# Editing a minibinder against a YlxR domain-containing protein

## The starting design and its binding site

The starting design is an 88-residue helical minibinder modelled against a YlxR domain-containing protein from Cyanophyceae. All structures and binding effects described here are computed estimates, which experiments would have to confirm.

Target sequence: MQPNYRRCLSCRKIAPKNSFLRIVRIYPSHQIKLEEGMGRSAYLCPEEDCLLKARHKNRLGRSLRANIPEEIYRSLAQCLKTKCQNK

Starting binder sequence: QSRRERRERIHRVMREAVDDALRYLEQNPNASASQRFNLADQLSQYLAIRLGDEPEEETNPYEEAAMAAIAQGDKARARRILEEYLAQ

Co-folded model of the target and the binder:
């Protein structure tokens, strides 16, 4: 894959990574954070349908191999409104 | 697809991912920490795309260790991790 491209977890669209929301399981603590950090990651289009699909059947948690706190889903929903405000 | 054939495919994909990352580090000896973190993320995303989200439990510890080594620019450690993985 091109170095700066990623694929949405939900709709499989390929686009530049900065067009997505990023969810990361931080290495080595395995804490789940948005946008920043090194670790296993998932990328989502900033669209409600993609967020809902990622939540459905715990797809995000399965992709990150982690338990996803409810606060993360609330933060993602907030980021849909303001894509670049939660750095 | 038999267990052996699937394992061989997973091994090949893991080798491809780590080799690509090592080639980048060899070609870019002055890569910044940000560039190395992006490279480690690319490795993880490549594995997710090629292998899917499921049955990769046996590669998980090796994937995370390789990402950490790549992020640190530690080519020798990344090579050792790959060789240890492939010896399984």

The binder lays helix 2, helix 3 and their connecting loop across an arginine-rich surface. On helix 2, N38 hydrogen-bonds to target R6 and K17, while D41 forms salt bridges with target R6 and R22 and hydrogen bonds with target S41 and Y43. Further along, Q42 rests on target P3, Q45 on target R6 and Y43, and I49 on target M1 and R7.

In the binder's loop, E54 and E57 pair with target R62 and R65, respectively. On helix 3, E63 pairs with target R40 and E64 with target R25. Binder F37, M67, A68 and A71 add nonpolar contacts around target Y27, M38 and G39.

Each variant is built on and compared with the best design so far, called the parent. Edits always refer to binder positions.

## Helix 2 and the target's M38, R6 and R40

With F37I/E56Q, the modelled interface improves. On helix 2, I37 lies against target M38 as the phenylalanine did, while loop position 56 has no stable target contact as either residue. Elsewhere, binder P55 gains contact with target R65 and binder M67 with target M38, although D41 loses its salt bridge to target R22. The smaller isoleucine may let the binder settle more closely around the methionine, but the two edits cannot be separated. Both are carried forward.

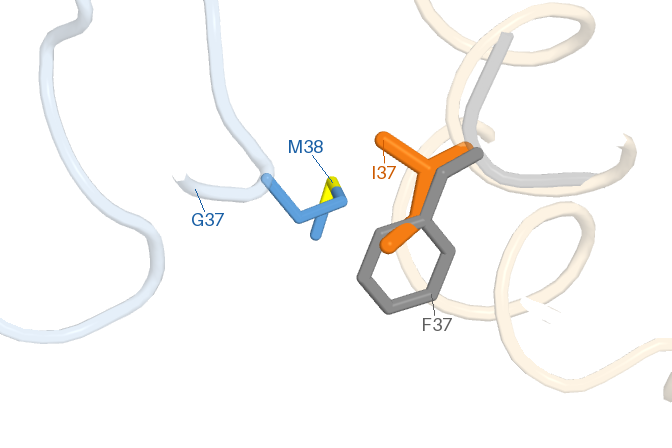
F37I beside target G37 and M38, with the old side chain in gray, the new one in orange and target residues in blue. Here and below, any dashes link polar atoms that lie close in one sampled model; the text goes by what most predictions agree on, which may be fewer bonds.

N38D is predicted to bind about as well as the parent and is not kept. The asparagine's hydrogen bonds to target N4, R6 and K17 give way to salt bridges with R6 and K17, and binder D53 loses its bridge to target R7. An acid suits these basic neighbors, but the lost contacts may offset the benefit.

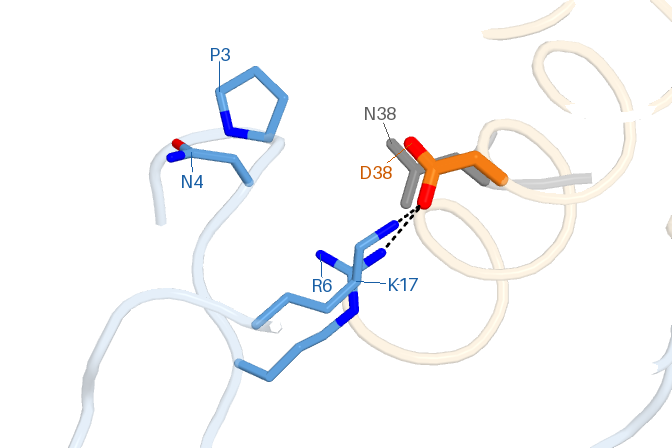
N38D with target P3, N4, R6 and K17.

S34Q/S44G leaves predicted binding essentially unchanged, so the parent stays. Position 34 makes no lasting target contact before or after. Glycine removes the hydrogen bond from binder S44 to target R40, and binder M67 leaves target M38, while binder N60 and E63 gain polar contacts with target R65. The serine's hydrogen bond appears dispensable in this setting.

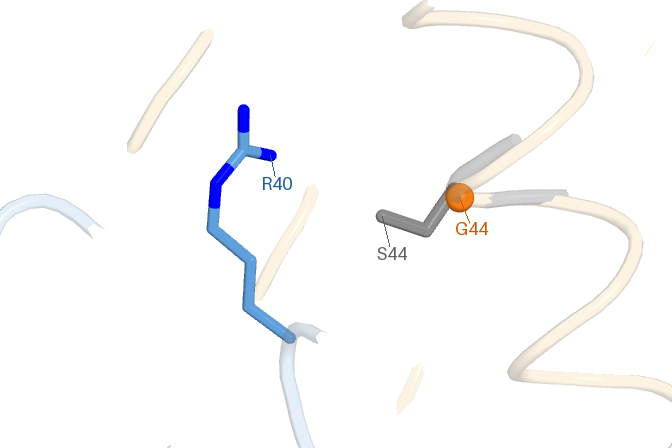
S44G next to target R40.

## The contact faces of helices 2 and 3

N60W/E63M is predicted to impair binding severely and is discarded. On helix 3, N60 only grazes target R65, whereas the tryptophan spreads over target R62, S63 and R65. Methionine at 63 gives up the salt bridge to target R40 and hardly reaches that residue. Binder D53, P55 and A71 also lose contacts. Added bulk seems a poor substitute for charge pairing here, though either edit could be responsible.

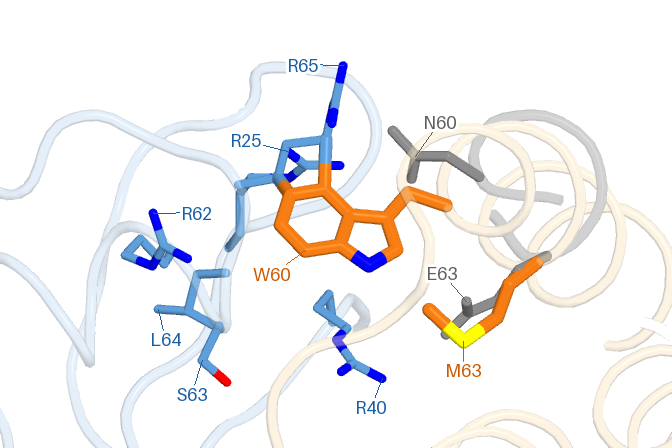
N60W/E63M among target R25, R40, R62, S63, L64 and R65.

The modelled interface deteriorates sharply with N38D/Q42F. D38 again pairs with target R6 and K17, and F42 extends the glutamine's contact with target P3 to M1, Q2 and R6. Farther away, binder E54, P55 and M67 lose contacts with target R62, R65 and M38, respectively. Since N38D alone is neutral on this parent, the phenylalanine is the likely cause, perhaps because fitting its ring shifts the rest of the binder.

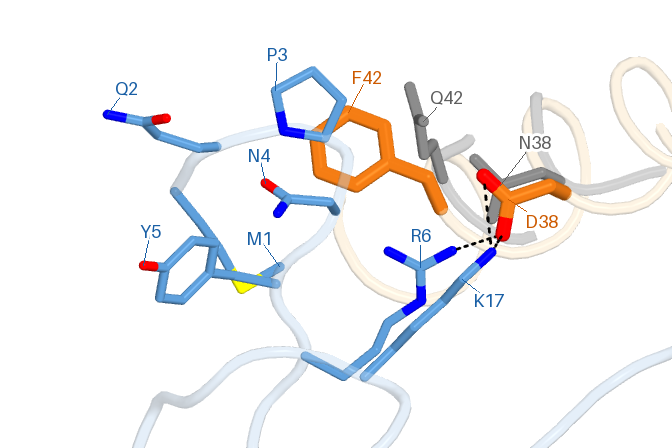
N38D/Q42F with target M1, Q2, P3, N4, Y5, R6 and K17.

D41E/I49W/A71L is predicted to bind far worse. In the parent, D41 engages target R6 and Y43, I49 lies against target M1 and R7, and A71 meets target M38. The variant cannot be placed reliably on the target, so its contacts are unknown. All three side chains grow, which makes crowding plausible without identifying the site.

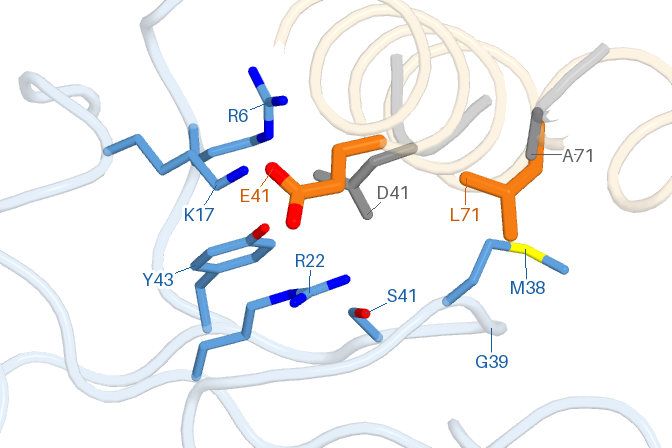
D41E and A71L, laid onto the parent's pose, with target R6, K17, R22, M38, G39, S41 and Y43.

## The connecting loop and its flanking helices

For D53W/E63D, predicted binding falls steeply. The parent's loop residue D53 forms salt bridges with target R7 and R12, touches target L9 and makes backbone hydrogen bonds to target R40 and S63. Tryptophan removes its charge, while aspartate at 63 shortens the acid that reaches target R40. Either change could undo these pairings, but the variant has no dependable pose in which to check.

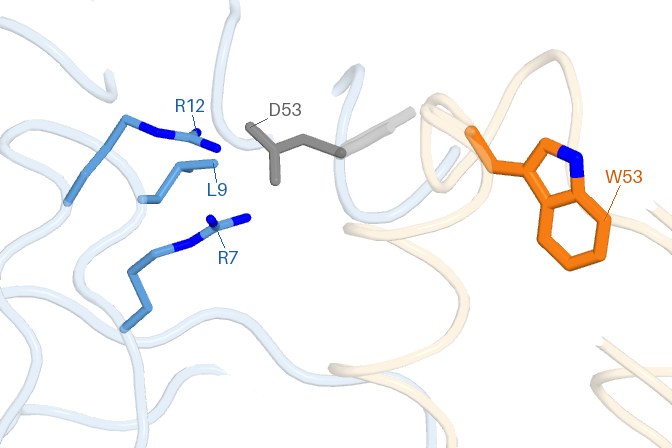
D53W, laid onto the parent's pose, near target R7, L9 and R12.

N38Q/Q45H/E54K is also predicted to impair binding greatly. The edits lengthen the amide that bonds to target N4, R6 and K17, put a ring where Q45 lies along target R6, and reverse the charge paired with target R62. A lysine facing an arginine would be expected to repel it. The variant's placement is too uncertain, however, to confirm this or to judge the other edits.

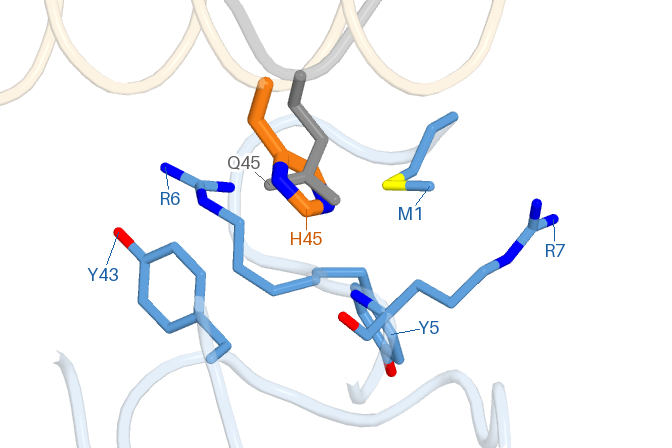
Q45H with target M1, Y5, R6, R7 and Y43.

With I49D/N60D, the modelled interface holds steady and the parent is retained. D49 trades nonpolar contact with target M1 and R7 for a salt bridge to R7, and D60 turns a glancing contact with target R65 into another salt bridge. Meanwhile, binder D53 loses its own bridge to R7. The new acid at 49 may simply take over a partner that was already engaged.

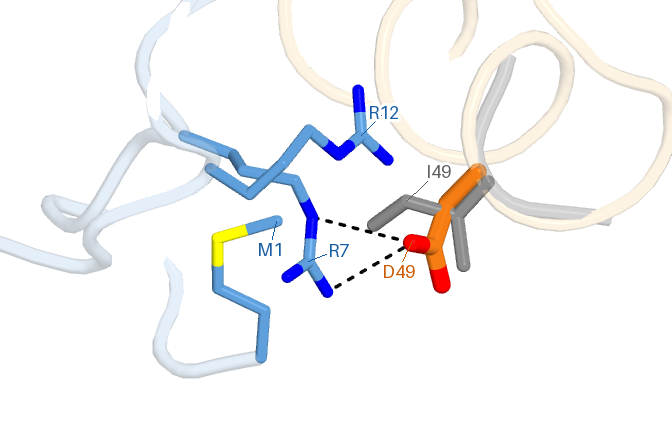
I49D beside target M1, R7 and R12.

Q42M/P55W/M67Y makes the modelled interface deteriorate markedly. M42 keeps the contact with target P3, and Y67 stays against target M38 and G39 while adding a hydrogen bond to the G39 backbone. In the loop, P55 rests on target R40 and R65, but the tryptophan only brushes R65. Neighboring binder D53 and E54 lose salt bridges, although D41 regains its bridge to target R22. Proline may help hold the loop in shape, an inference that this triple edit cannot establish.

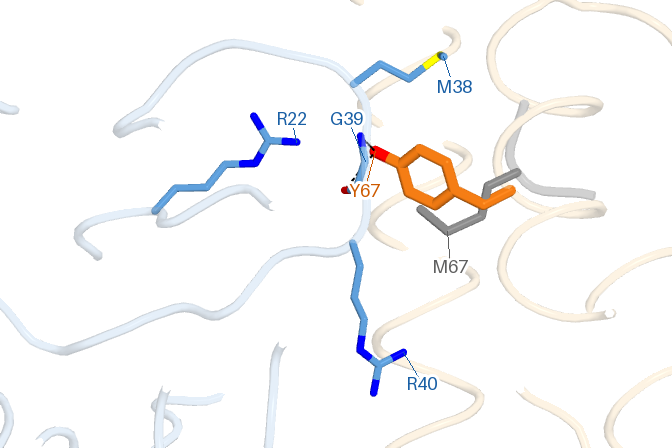
M67Y with target R22, M38, G39 and R40.

The single edit D53F is predicted to bind much worse. The aspartate's network with target R7, L9, R12, R40 and S63 is replaced by a contact between the ring and target R59. Binder E54 also loses its salt bridge to target R62, and P55 parts from target R65. Here the effect belongs to one position, and it suggests that the small acid anchors the surrounding loop.

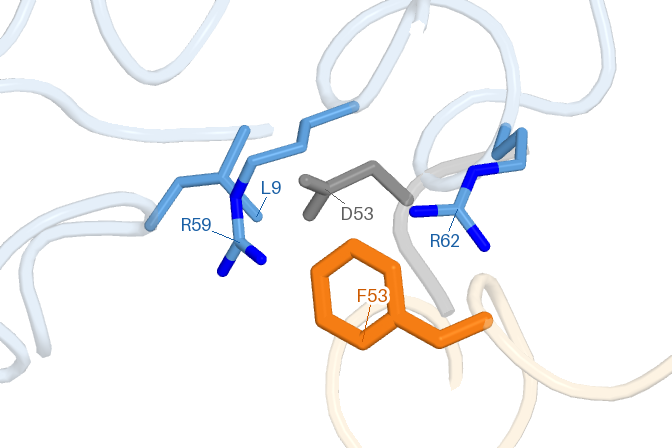
D53F with target L9, R59 and R62, with the parent binder laid onto the new pose.

I37S/E54F has little effect on predicted binding and is not adopted. Serine at 37 keeps only a marginal contact with target M38, which binder M67 also leaves. F54 gives up the salt bridge to target R62 but lies across target R59, R62 and S63. Aromatic rings can sit favorably against arginines, so this contact may make up for the losses. Position 54 appears more accommodating than position 53.

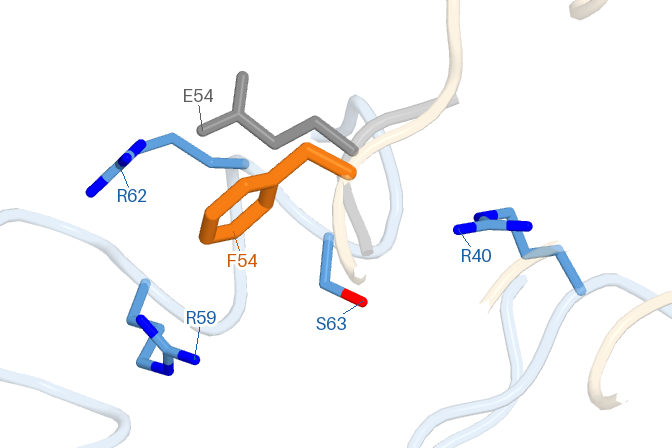
E54F among target R40, R59, R62 and S63.

## The surface around the target's Y43, Y27 and R25

D41E/A68L brings a large deterioration in the modelled interface. In the parent, D41 bonds to target R6 and Y43, and A68 on helix 3 sits against target Y27. No reliable arrangement emerges for the variant. Both edits preserve chemical character while adding size, which suggests that at least one site has little spare room.

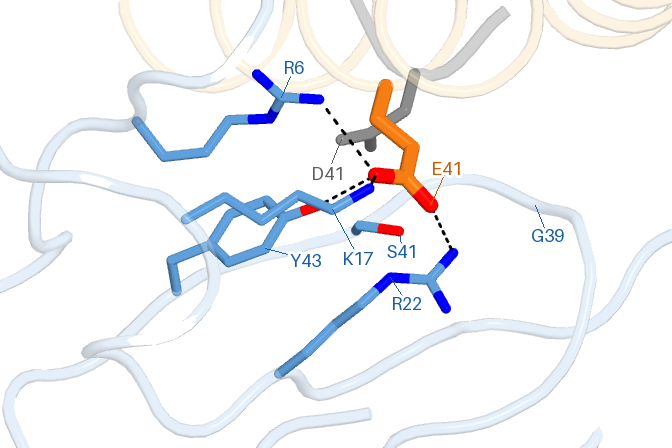
D41E with target R6, K17, R22, G39, S41 and Y43.

Predicted binding stays level with R77K, and the parent remains. The arginine on helix 4 only skims target Y27, and the lysine makes no persistent target contact. Binder P55 loses contact with target R65 at no evident cost. This fits a conservative change at the rim of the interface.

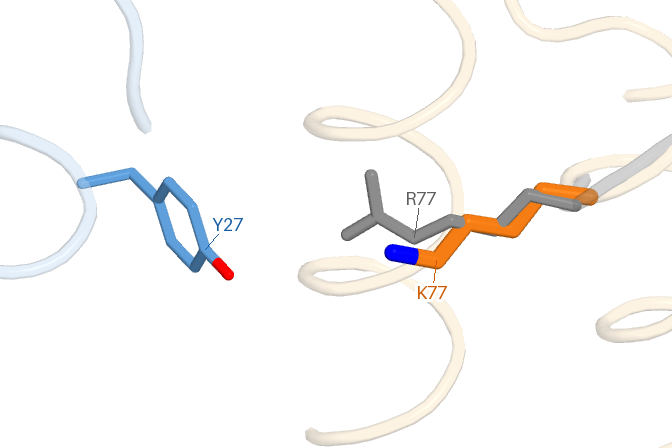
R77K near target Y27.

E64D/R77K is predicted to bind worse. On helix 3, D64 keeps the salt bridge to target R25 and the contact with target Y27, but it no longer touches or hydrogen-bonds to target H30. K77 again has no stable partner, and binder D53 loses its bridge to target R7. Because R77K alone is neutral, the decline points to E64D, whose shorter side chain probably cannot span the whole site.

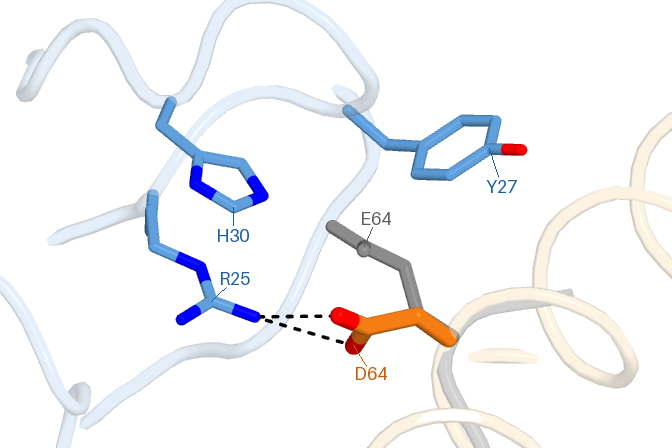
E64D with target R25, Y27 and H30.

N60E is predicted to improve binding. Where the asparagine scarcely meets target R65, the glutamate lies against it and forms a salt bridge with target R25. The aspartate tried earlier alongside I49D pairs with R65 instead, so glutamate's extra methylene may be what brings R25 within reach. This variant becomes the parent.

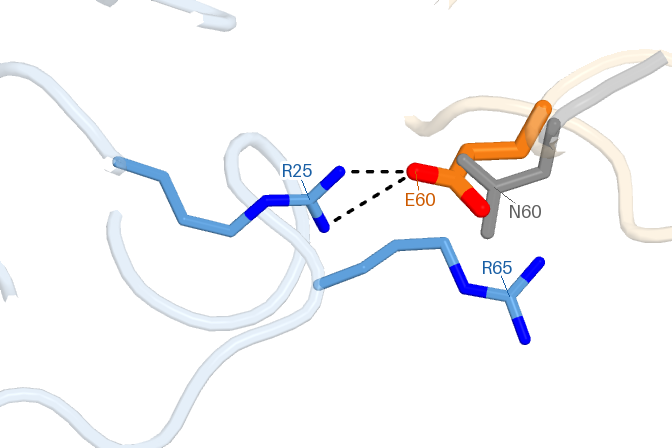
N60E beside target R25 and R65.

## Helix 2 along the target's R6 and R7

The modelled interface improves with I10R/N38E/E57D. E38 replaces hydrogen bonds to target N4, R6 and K17 with salt bridges to R6 and K17. In the loop, D57 preserves the pairing with target R65, while position 10 on helix 1 has no stable target contact in either form. Unlike the N38D variant, this one also keeps the bridge from binder D53 to target R7. The new charge pairs offer a plausible explanation, but N38E is not isolated. All three edits are carried forward.

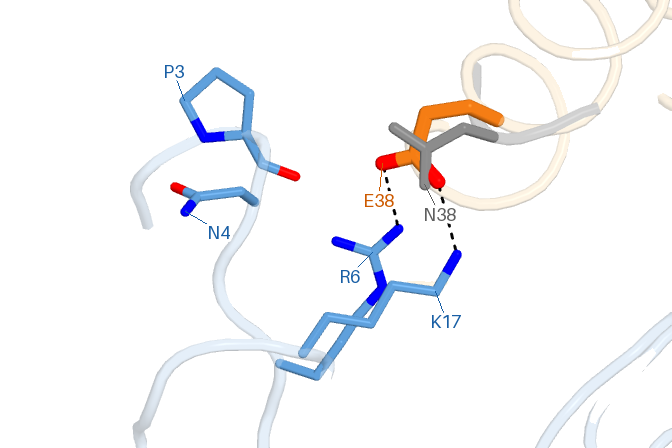
N38E with target P3, N4, R6 and K17.

I49R/A71I is predicted to bind far worse than this new parent. R49 loses contact with target M1 and brings a positive charge close to target R7, while I71 touches target M38 as the alanine did. Binder Q42, D53 and M67 lose interactions with target P3, R7 and M38, respectively. Repulsion at 49 would fit the earlier tolerance of aspartate there, although the bulkier residue at 71 may also contribute.

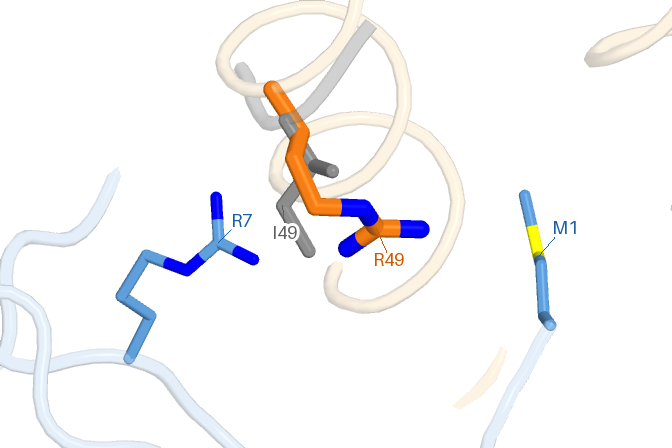
I49R next to target M1 and R7.

With D41W, the modelled interface deteriorates drastically, and the parent stands. The edit removes the carboxylate that pairs with target R6 and hydrogen-bonds to target Y43, and the binder no longer takes up a well-defined position. Both variants containing D41E also fare badly, so size may matter here as well as charge, though each of those carries other edits.

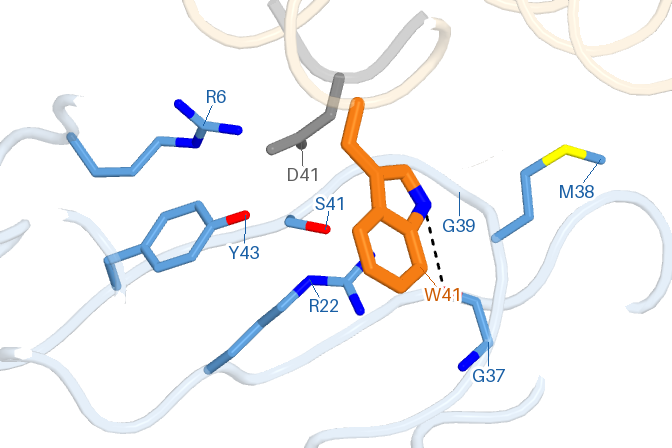
D41W among target R6, R22, G37, M38, G39, S41 and Y43.

## The complete interface

The best design overall is I10R/F37I/N38E/E56Q/E57D/N60E. It is predicted to bind far better than the starting design, and its interface is modelled with confidence.

Final binder sequence: QSRRERRERRHRVMREAVDDALRYLEQNPNASASQRIELADQLSQYLAIRLGDEPQDETEPYEEAAMAAIAQGDKARARRILEEYLAQ

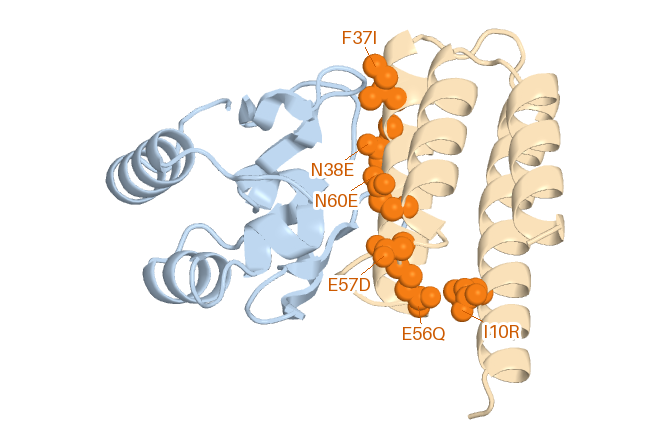
The whole final complex, with the target in pale blue, the binder in pale orange and side chains that differ from the start as orange spheres.

The predictions favor a binder that meets this basic surface with acids of suitable length. The clearest requirements are aspartate at 41, facing target R6 and Y43, and aspartate at 53, facing target R7 and R12. Glutamate is favored at 60 and 64, where it reaches target R25 while also contacting target R65 or H30, respectively. The best design also places acids at 38, 57 and 63, against target R6 and K17, R65, and R40 in turn, although their individual contributions are unresolved.

Around these charges, the predictions support keeping I37, M67 and A71 against target M38, A68 against target Y27, P55 in the loop, and Q42 and Q45 on helix 2. There is some latitude at 49 and 54, which accept aspartate and phenylalanine, respectively, within double edits.

The predictions argue against aromatic residues at 41 and 53, and probably at 42, and against shortening E64. With less certainty, because the edits come in combinations, they also disfavor positive charges at 49 and 54, replacing E63, and enlarging A68 or A71. A new local contact is not enough on its own: the variants predicted to bind better also leave nearly all of the existing network intact.